Target, an ABM domain-containing protein from Streptomyces: MSQMALCVRFTLRDGAGEEFDELVQEAVAAVLEHEPDTLVYACSEVEGAPNQRVFFELYADRAAFDEHGRQPHVRHFLSESKKYAEKTEIDHLRPYAGKFPSPPA

Starting binder, an antibody Fv: VH: EVQLVQSGAEVKKPGASVKVSCKASGYTFTGFNIHWVRQAPGQGLEWIGGINPLLGTAKYRRKFQGRVTMTADTSTSTVYMELSSLRSEDTAVYYCTRRKFGNPFTPGAYWGQGTLVTVSS VL: DVQVTQSPSSLSASVGDRVTITCRSSQSSDPELRDLRLSWYLHKPGKAPQLLIYGASNRASGVPDRFSGSGSGTDFTLTISSLQPEDFATYYCLQRGESPYTFGQGTKVEIK

Computed backbone of the complex, before any changes:
């Protein structure tokens, strides 16, 4: 089983943080409810850069990543968040070491 | 359907505290902030603050800072607003409210029924 | 802090009249976000407020098409094209912004 990870950096329009974060909140709630194979979906502010947000995402395998991409809440988030983000930068990651949470038994 | 059901009316003396509950149903509780708005007799609507039930973090209007505490209990899908050091001018109907899904610029799409808090000597 | 001022504070009108209520906000860091952050509510005694308009000009679901919103930047307008008996109420604009939510002081519409 080969895990997949992403690091996504959003540069927000000046002053758009609250609206963006509310979209993130509803998306995360839906990820928690509907995506058991999305192992980590951690959304963070960046200290010293108030207009940036960084997501770290970890998927059990390629099928989990593809299933995430098919979810209506993910498609909606990607569509609506464009109103509030100037730039999105994505690093596709292959985990090679670390301490990661295990799926529930 | 989204529902917000508030606790019943309260009568309090000056200096006491009141804790009003807002029980949510019909949606994923942690996905949306709950805001509190009040209306005193003969006055307009006034925002008090809001809570993010996913993180347990709250923001308050400056004039209430230090007197208001908002908490969320995810196990019962309930938000609480506690207002301390009550004064007669805190007599008001208190509402909880939530925005519409997918649209952060729709505050006040759903409202609780209101809770009358009366502060009298 | 953002100041939100409605005008007029009250008005009397007859059924069928065109009614216009204005809302002025003191500032915004991004005019486009300001337009997205402006909403209008109807409030009747004994009932919870009702969302009418969001994003300055978008009618909320179930709101009759006689209600419309317009404006941008600092000046916004709610228009009722043909006032109905059920439209007597107090109307509020709300500016969501960098500060907490700020309601206008309200406009009471009385039917005569």
């Amino acid at each position: 089983m080969s895990q997949m990870a992403l690091c996504v950096r959003f540069t927000l329009r000046d002053g758009a943080g609250e609206e963006f974060d509310e979209l993130v909140q509803e998306a995360v709630a839906a990820v928690l409810e509907h995506e058991p194979d999305t192992l980590v979906y951690a959304c963070s502010e960046v200290e010293g850069a108030p207009n940036q947000r960084v997501f770290f995402e970890l998927y059990a395998d390629r099928a989990a990543f593809d299933e995430h991409g098919r979810q209506p809440h993910v498609r909606h988030f990607l569509s609506e968040s464009k109103k509030y983000a100037e730039k999105t930068e994505i690093d596709h990651l292959r985990p090679y070491a670390g301490k990661f949470p295990s799926p529930p038994a | 359907e989204v529902q917000l059901v508030q606790s019943g009316a309260e009568v309090k003396k000056p200096g006491a505290s009141v804790k009003v509950s807002c029980k949510a149903s019909g949606y994923t509780f942690t996905g949306f902030n709950i805001h509190w708005v009040r209306q005193a007799p003969g006055q307009g609507l006034e925002w008090i603050g809001g809570i993010n039930p996913l993180l347990g973090t709250a923001k308050y209007r400056r004039k209430f800072q230090g007197r208001v505490t908002m908490t969320a209990d995810t196990s019962t899908s309930t938000v609480y607003m506690e207002l301390s050091s009550l004064r007669s001018e805190d007599t008001a109907v208190y509402y909880c409210t939530r925005r519409k899904f997918g649209n952060p610029f729709t505050p006040g799409a759903y409202w609780g029924q209101g809770t009358l808090v009366t502060v009298s000597s | 802090d953002v100041q939100v001022t409605q005008s007029p504070s009250s008005l009397s009108a007859s059924v069928g009249d065109r009614v216009t209520i204005t809302c002025r906000s003191s500032q915004s860091s991004d005019p486009e976000l300001r337009d997205l952050r402006l909403s209008w509510y109807l409030h009747k005694p004994g009932k919870a407020p009702q969302l009418l308009i969001y994003g300055a000009s978008n009618r909320a679901s179930g709101v009759p098409d006689r209600f419309s919103g317009s404006g941008s930047g600092t000046d916004f307008t709610l228009t009722i094209s043909s006032l109905q008996p059920e439209d007597f109420a107090t109307y509020y604009c709300l500016q969501r912004g960098e500060s907490p939510y700020t309601f206008g002081q309200g406009t009471k519409v009385e039917i005569k």

The site is mostly helical and rich in glutamate. It runs from a loop at R13 to A16, through E18, E19, E22, L23, Q25 and E26, and on to V28, A29, L32 and E33. H73, H76, E80, K83 and Y84 complete the surface.

Binder residues carry H: or L: for the heavy or light chain, and target residues have no prefix. Numbering is sequential along each chain. All structures and changes in binding here are predicted, not measured. Each mutant is made from, and compared with, the best design so far, called the parent.

L:R37N on the binder: predicted binding is down from the parent. This CDR-L1 arginine packs against E19, forms a salt bridge with it and hydrogen-bonds to the G15 backbone. Asparagine manages only a hydrogen bond to E19, probably a poor substitute for a long, charged side chain.

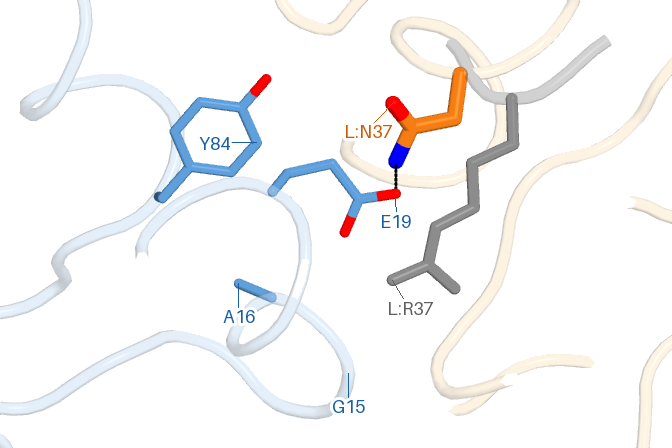
L:R37N near G15, A16, E19 and Y84, with the old side chain gray, the new one orange and target residues blue. The close-ups each come from a single predicted structure, whose polar contacts are dashed; the description keeps to bonds found in a majority of the models.

H:F101Y with L:D30P: a better binder in the prediction. In CDR-H3, tyrosine lies against E26 and H76 as phenylalanine does. In CDR-L1, proline trades a salt bridge with R13 for packing against D14, and L:E32 also loses its bridge to R13. Those ion pairs appear dispensable, though neither change can be credited alone. This mutant becomes the parent.

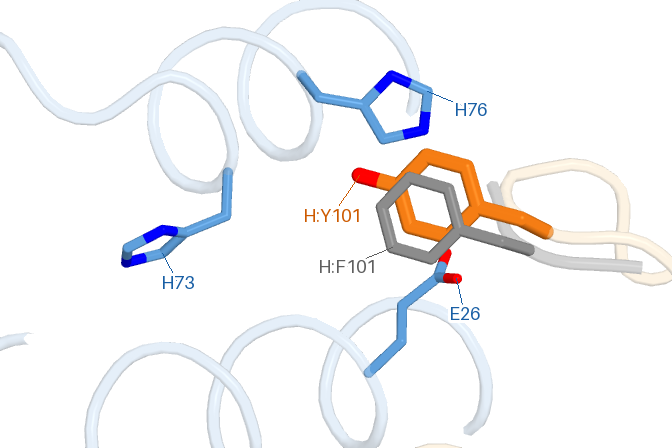
H:F101Y beside E26, H73 and H76.

If H:N33D and H:K59I are introduced, binding is expected to weaken sharply. In the parent, H:N33 hydrogen-bonds to Q25 and H:K59 pairs with E18. The mutant cannot be placed reliably, so its contacts are unknown. Both changes make the binder more negative, which plausibly suits this acidic site poorly.

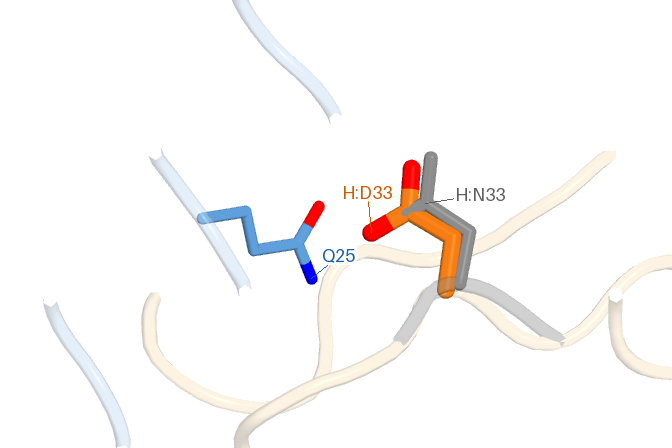
H:N33D near Q25, with the mutant laid onto the parent's pose.

The H:P104R mutant is modelled to bind far less tightly than the parent. This CDR-H3 proline nestles among E19, E22, L23 and Y84. Arginine keeps only the L23 packing while adding salt bridges to E26 and E80, and L:P30 leaves D14. Compact fit seems to matter more here than extra charge pairing.

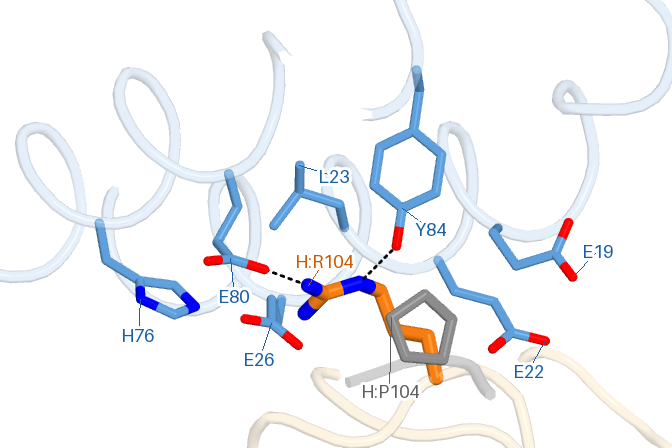
H:P104R among E19, E22, L23, E26, E80 and Y84.

L:R96D on the binder: computed binding falls far below the parent's. The CDR-L3 arginine forms a salt bridge with E22, and the mutant has no dependable binding geometry. Reversing the charge probably turns attraction into repulsion.

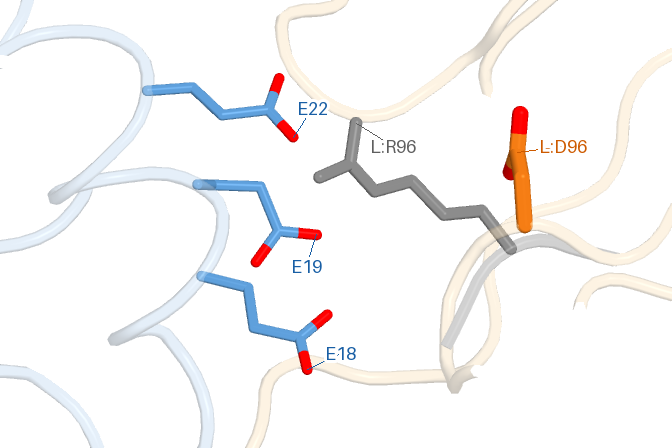
L:R96D near E18, E19 and E22, overlaid on the parent's pose.

H:G31T: a much worse predicted binder. The backbone of this CDR-H1 glycine hydrogen-bonds to the backbone of E26. Threonine rests against A29 instead, while H:F32 loses its packing with E26, and H:L54 with Q25 and V28. The branched side chain may wedge the surfaces apart.

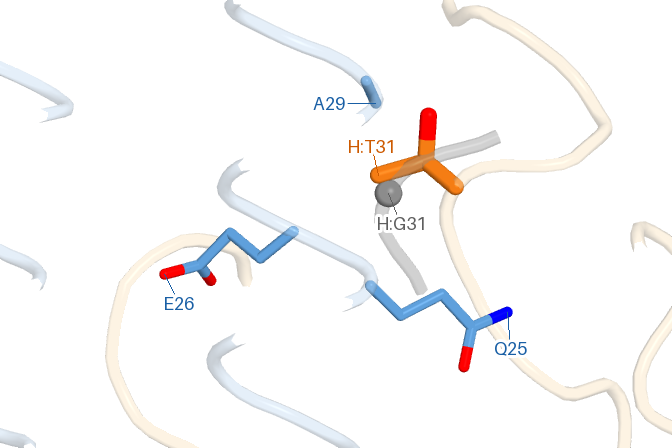
H:G31T beside Q25, E26 and A29.

If H:G31A is introduced, predicted binding stays about the same. Alanine replaces the backbone hydrogen bond with packing against E26, and H:P104 slips from E22 and Y84. H:F32 and H:L54 keep their contacts, suggesting that a methyl group fits where threonine does not. The parent retains glycine.

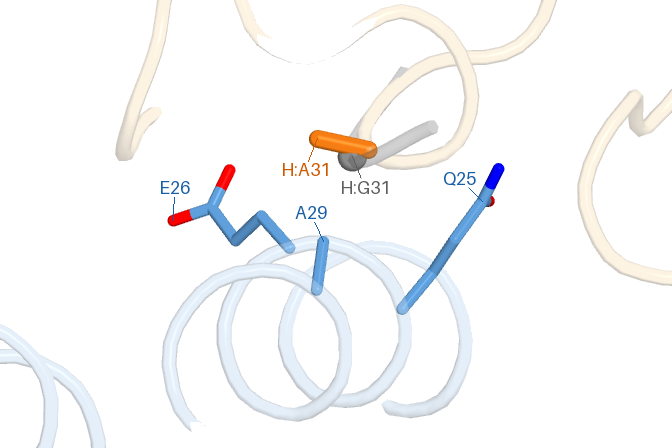
H:G31A beside Q25, E26 and A29.

The L:R37L mutant is predicted to bind much less tightly than the parent. Arginine's links to E19 and the G15 backbone vanish, and leucine makes no lasting contact. Asparagine at least offers E19 a hydrogen bond, which may explain its milder penalty, although it was tested in a different parent.

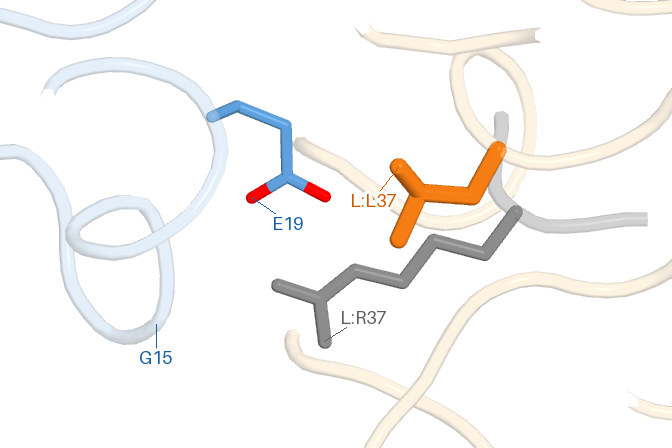
L:R37L near G15 and E19.

H:N33Y on the binder: modelled binding is down. In CDR-H1, the hydrogen bond to Q25 gives way to a ring lying against E22 and Q25. The added packing apparently does not repay the loss of a well-placed polar contact.

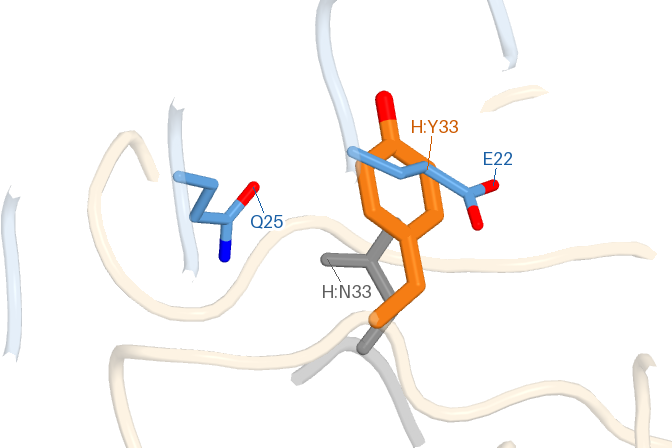
H:N33Y beside E22 and Q25.

L:E98H: a far worse binder by prediction. This CDR-L3 glutamate only grazes E18, yet with histidine no reliable pose emerges. So faint a contact does not explain so large a loss.

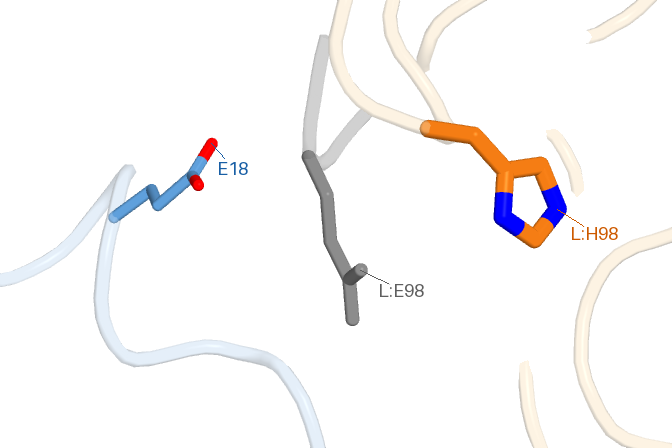
L:E98H near E18, superimposed on the parent's pose.

If H:F32H and H:L54Y are introduced, binding is expected to weaken greatly. Histidine preserves the packing against E26 and adds a hydrogen bond to it. In CDR-H2, tyrosine gives up leucine's fit against Q25 and V28 and finds no stable partner. Elsewhere, L:E32 settles against R13, and H:P104 parts from E22 and Y84. The missing leucine is a plausible cause, but neither change is tested alone.

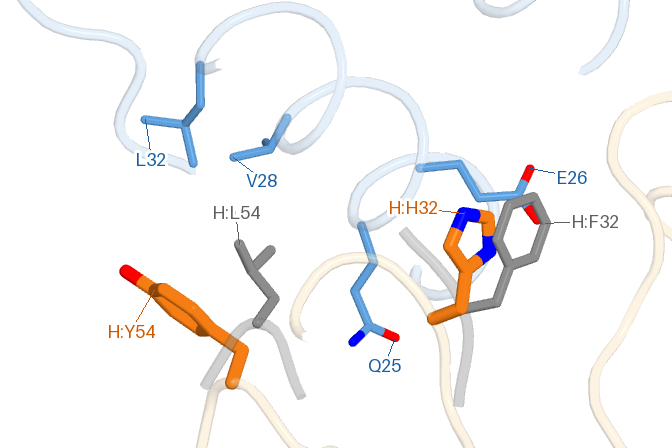
H:F32H and H:L54Y with Q25, E26, V28 and L32.

The mutant carrying H:G31Y and H:N33Q is computed to bind far less tightly than the parent. The hydrogen bonds from these positions to E26 and Q25 disappear, and the binder shifts on the target. Tyrosine holds no steady contact, while glutamine merely brushes E18. Added bulk probably disrupts the seating of CDR-H1, though the two effects cannot be separated.

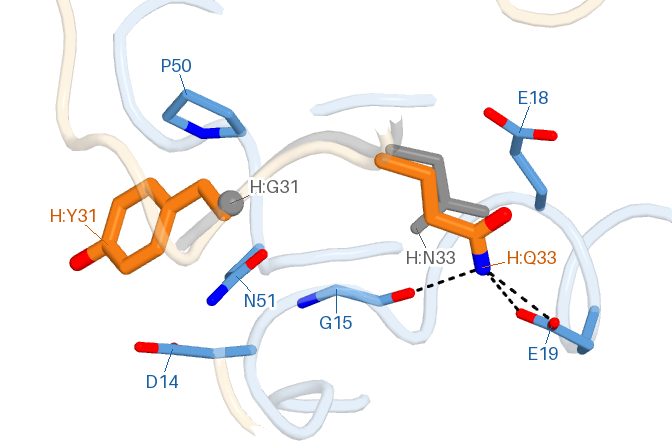
H:G31Y and H:N33Q near D14, G15, E18 and E19, with the parent laid onto the mutant's pose.

H:G31T and H:P53V on the binder: predicted binding is sharply down. Threonine again forfeits the backbone hydrogen bond, this time lying against E26 and A29. Valine in CDR-H2, like proline, hardly reaches Q25, and H:P104 loses Y84. H:G31T alone already causes a large drop, so little can be concluded about valine.

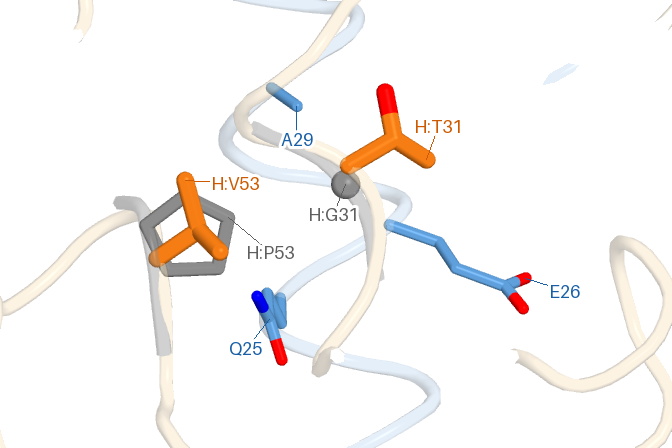
H:G31T and H:P53V with Q25, E26 and A29.

L:E32F: a better predicted binder. The parent's glutamate only skims R13, whereas phenylalanine packs against both R13 and A16. A ring can cover arginine's flat face and alanine's methyl group, and removing a negative charge may also help. The gain comes despite lost packing of H:P104 with Y84, L:P30 with D14 and L:L33 with A16. This mutant becomes the parent.

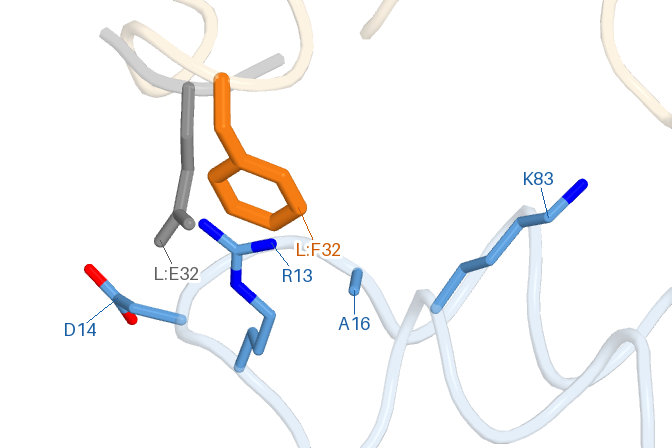
L:E32F among R13, D14, A16 and K83.

If H:P107F is introduced, binding is expected to improve. Neither residue at this CDR-H3 position contacts the target consistently, although L:L33 regains its packing against A16. Direct contacts do not explain the gain, which might come from altered loop shape or support. The change is carried forward.

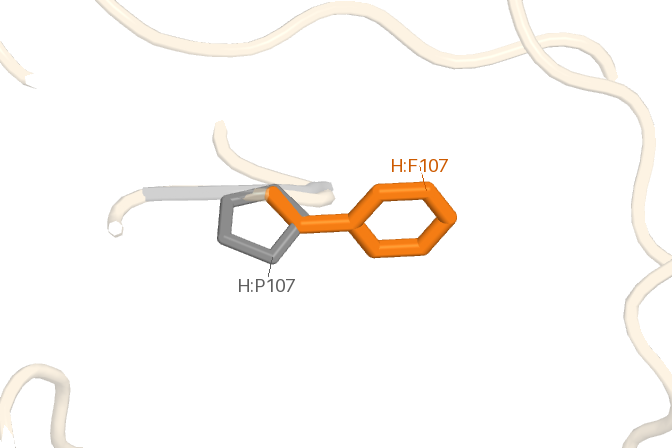
H:P107F, with no target residue close enough to be drawn.

The H:R99K mutant is predicted to bind far less tightly than the parent. This CDR-H3 arginine packs against E22 and E26, forms salt bridges with both and hydrogen-bonds to the E22 backbone. With lysine, the binder cannot be positioned confidently. The charge is unchanged, so the reach and broad hydrogen-bonding head of arginine are probably what count.

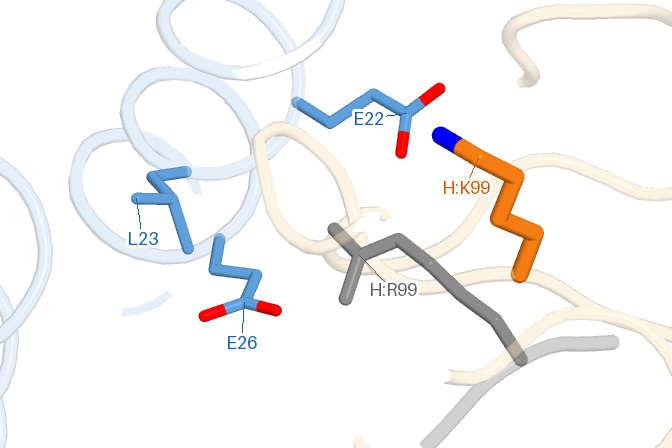
H:R99K near E22, L23 and E26, laid onto the parent's pose.

L:E98T on the binder: predicted binding is level with the parent. Glutamate lightly touches G15 and E18, and threonine just grazes E18. The negative charge thus seems unnecessary, and its removal is unlikely to account for the histidine result. The parent keeps glutamate.

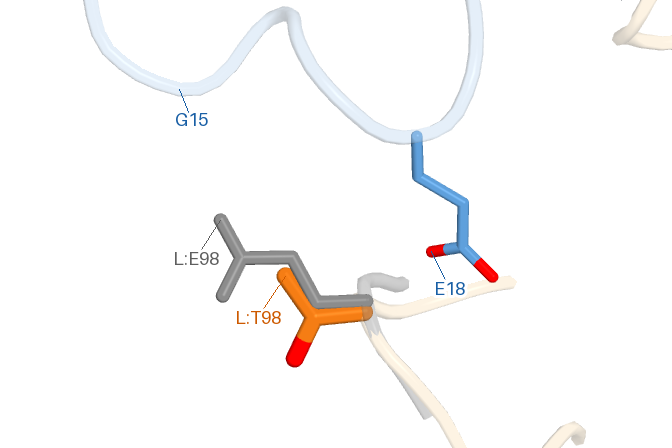
L:E98T near G15 and E18.

The best design of the series carries H:F101Y, H:P107F, L:D30P and L:E32F. It is predicted to bind far better than the start, with a confidently modelled interface.

Its sequence: VH: EVQLVQSGAEVKKPGASVKVSCKASGYTFTGFNIHWVRQAPGQGLEWIGGINPLLGTAKYRRKFQGRVTMTADTSTSTVYMELSSLRSEDTAVYYCTRRKYGNPFTFGAYWGQGTLVTVSS VL: DVQVTQSPSSLSASVGDRVTITCRSSQSSPPFLRDLRLSWYLHKPGKAPQLLIYGASNRASGVPDRFSGSGSGTDFTLTISSLQPEDFATYYCLQRGESPYTFGQGTKVEIK

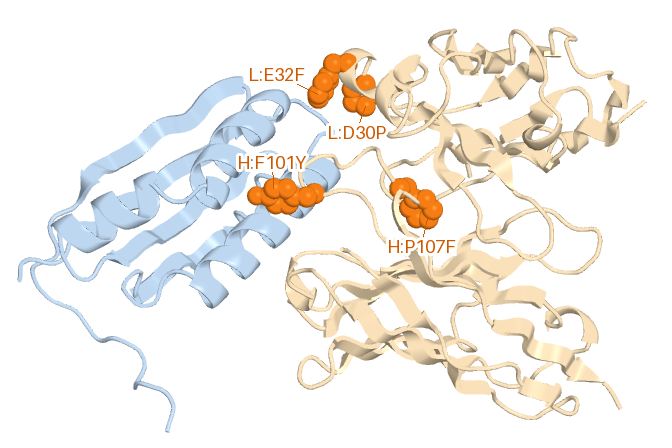
The whole final complex, with the target pale blue, the binder pale orange and side chains that differ from the start as orange spheres.

Against this target, the predictions favor arginines facing the glutamates: H:R99 for E22 and E26, L:R96 for E18, E19 and E22, and L:R37 for E19 and the G15 backbone. Around them they favor a close fit, with glycine or alanine at H:31, asparagine at H:33 to hydrogen-bond with Q25, proline at H:104 against E19 and L23, and probably leucine at H:54 against Q25 and V28. Phenylalanine is preferred at L:32, beside R13 and A16, and at H:107, away from direct contact. H:Y101 and L:P30 are supported only as a pair.

The predictions disfavor replacing those arginines, even with lysine at H:99. They also weigh against branching or bulk at H:31, tyrosine at H:33 and histidine at L:98. Positive charge should not be added merely because the site is acidic: at H:104, the modelled binding is much better with proline's packing than with arginine's salt bridges.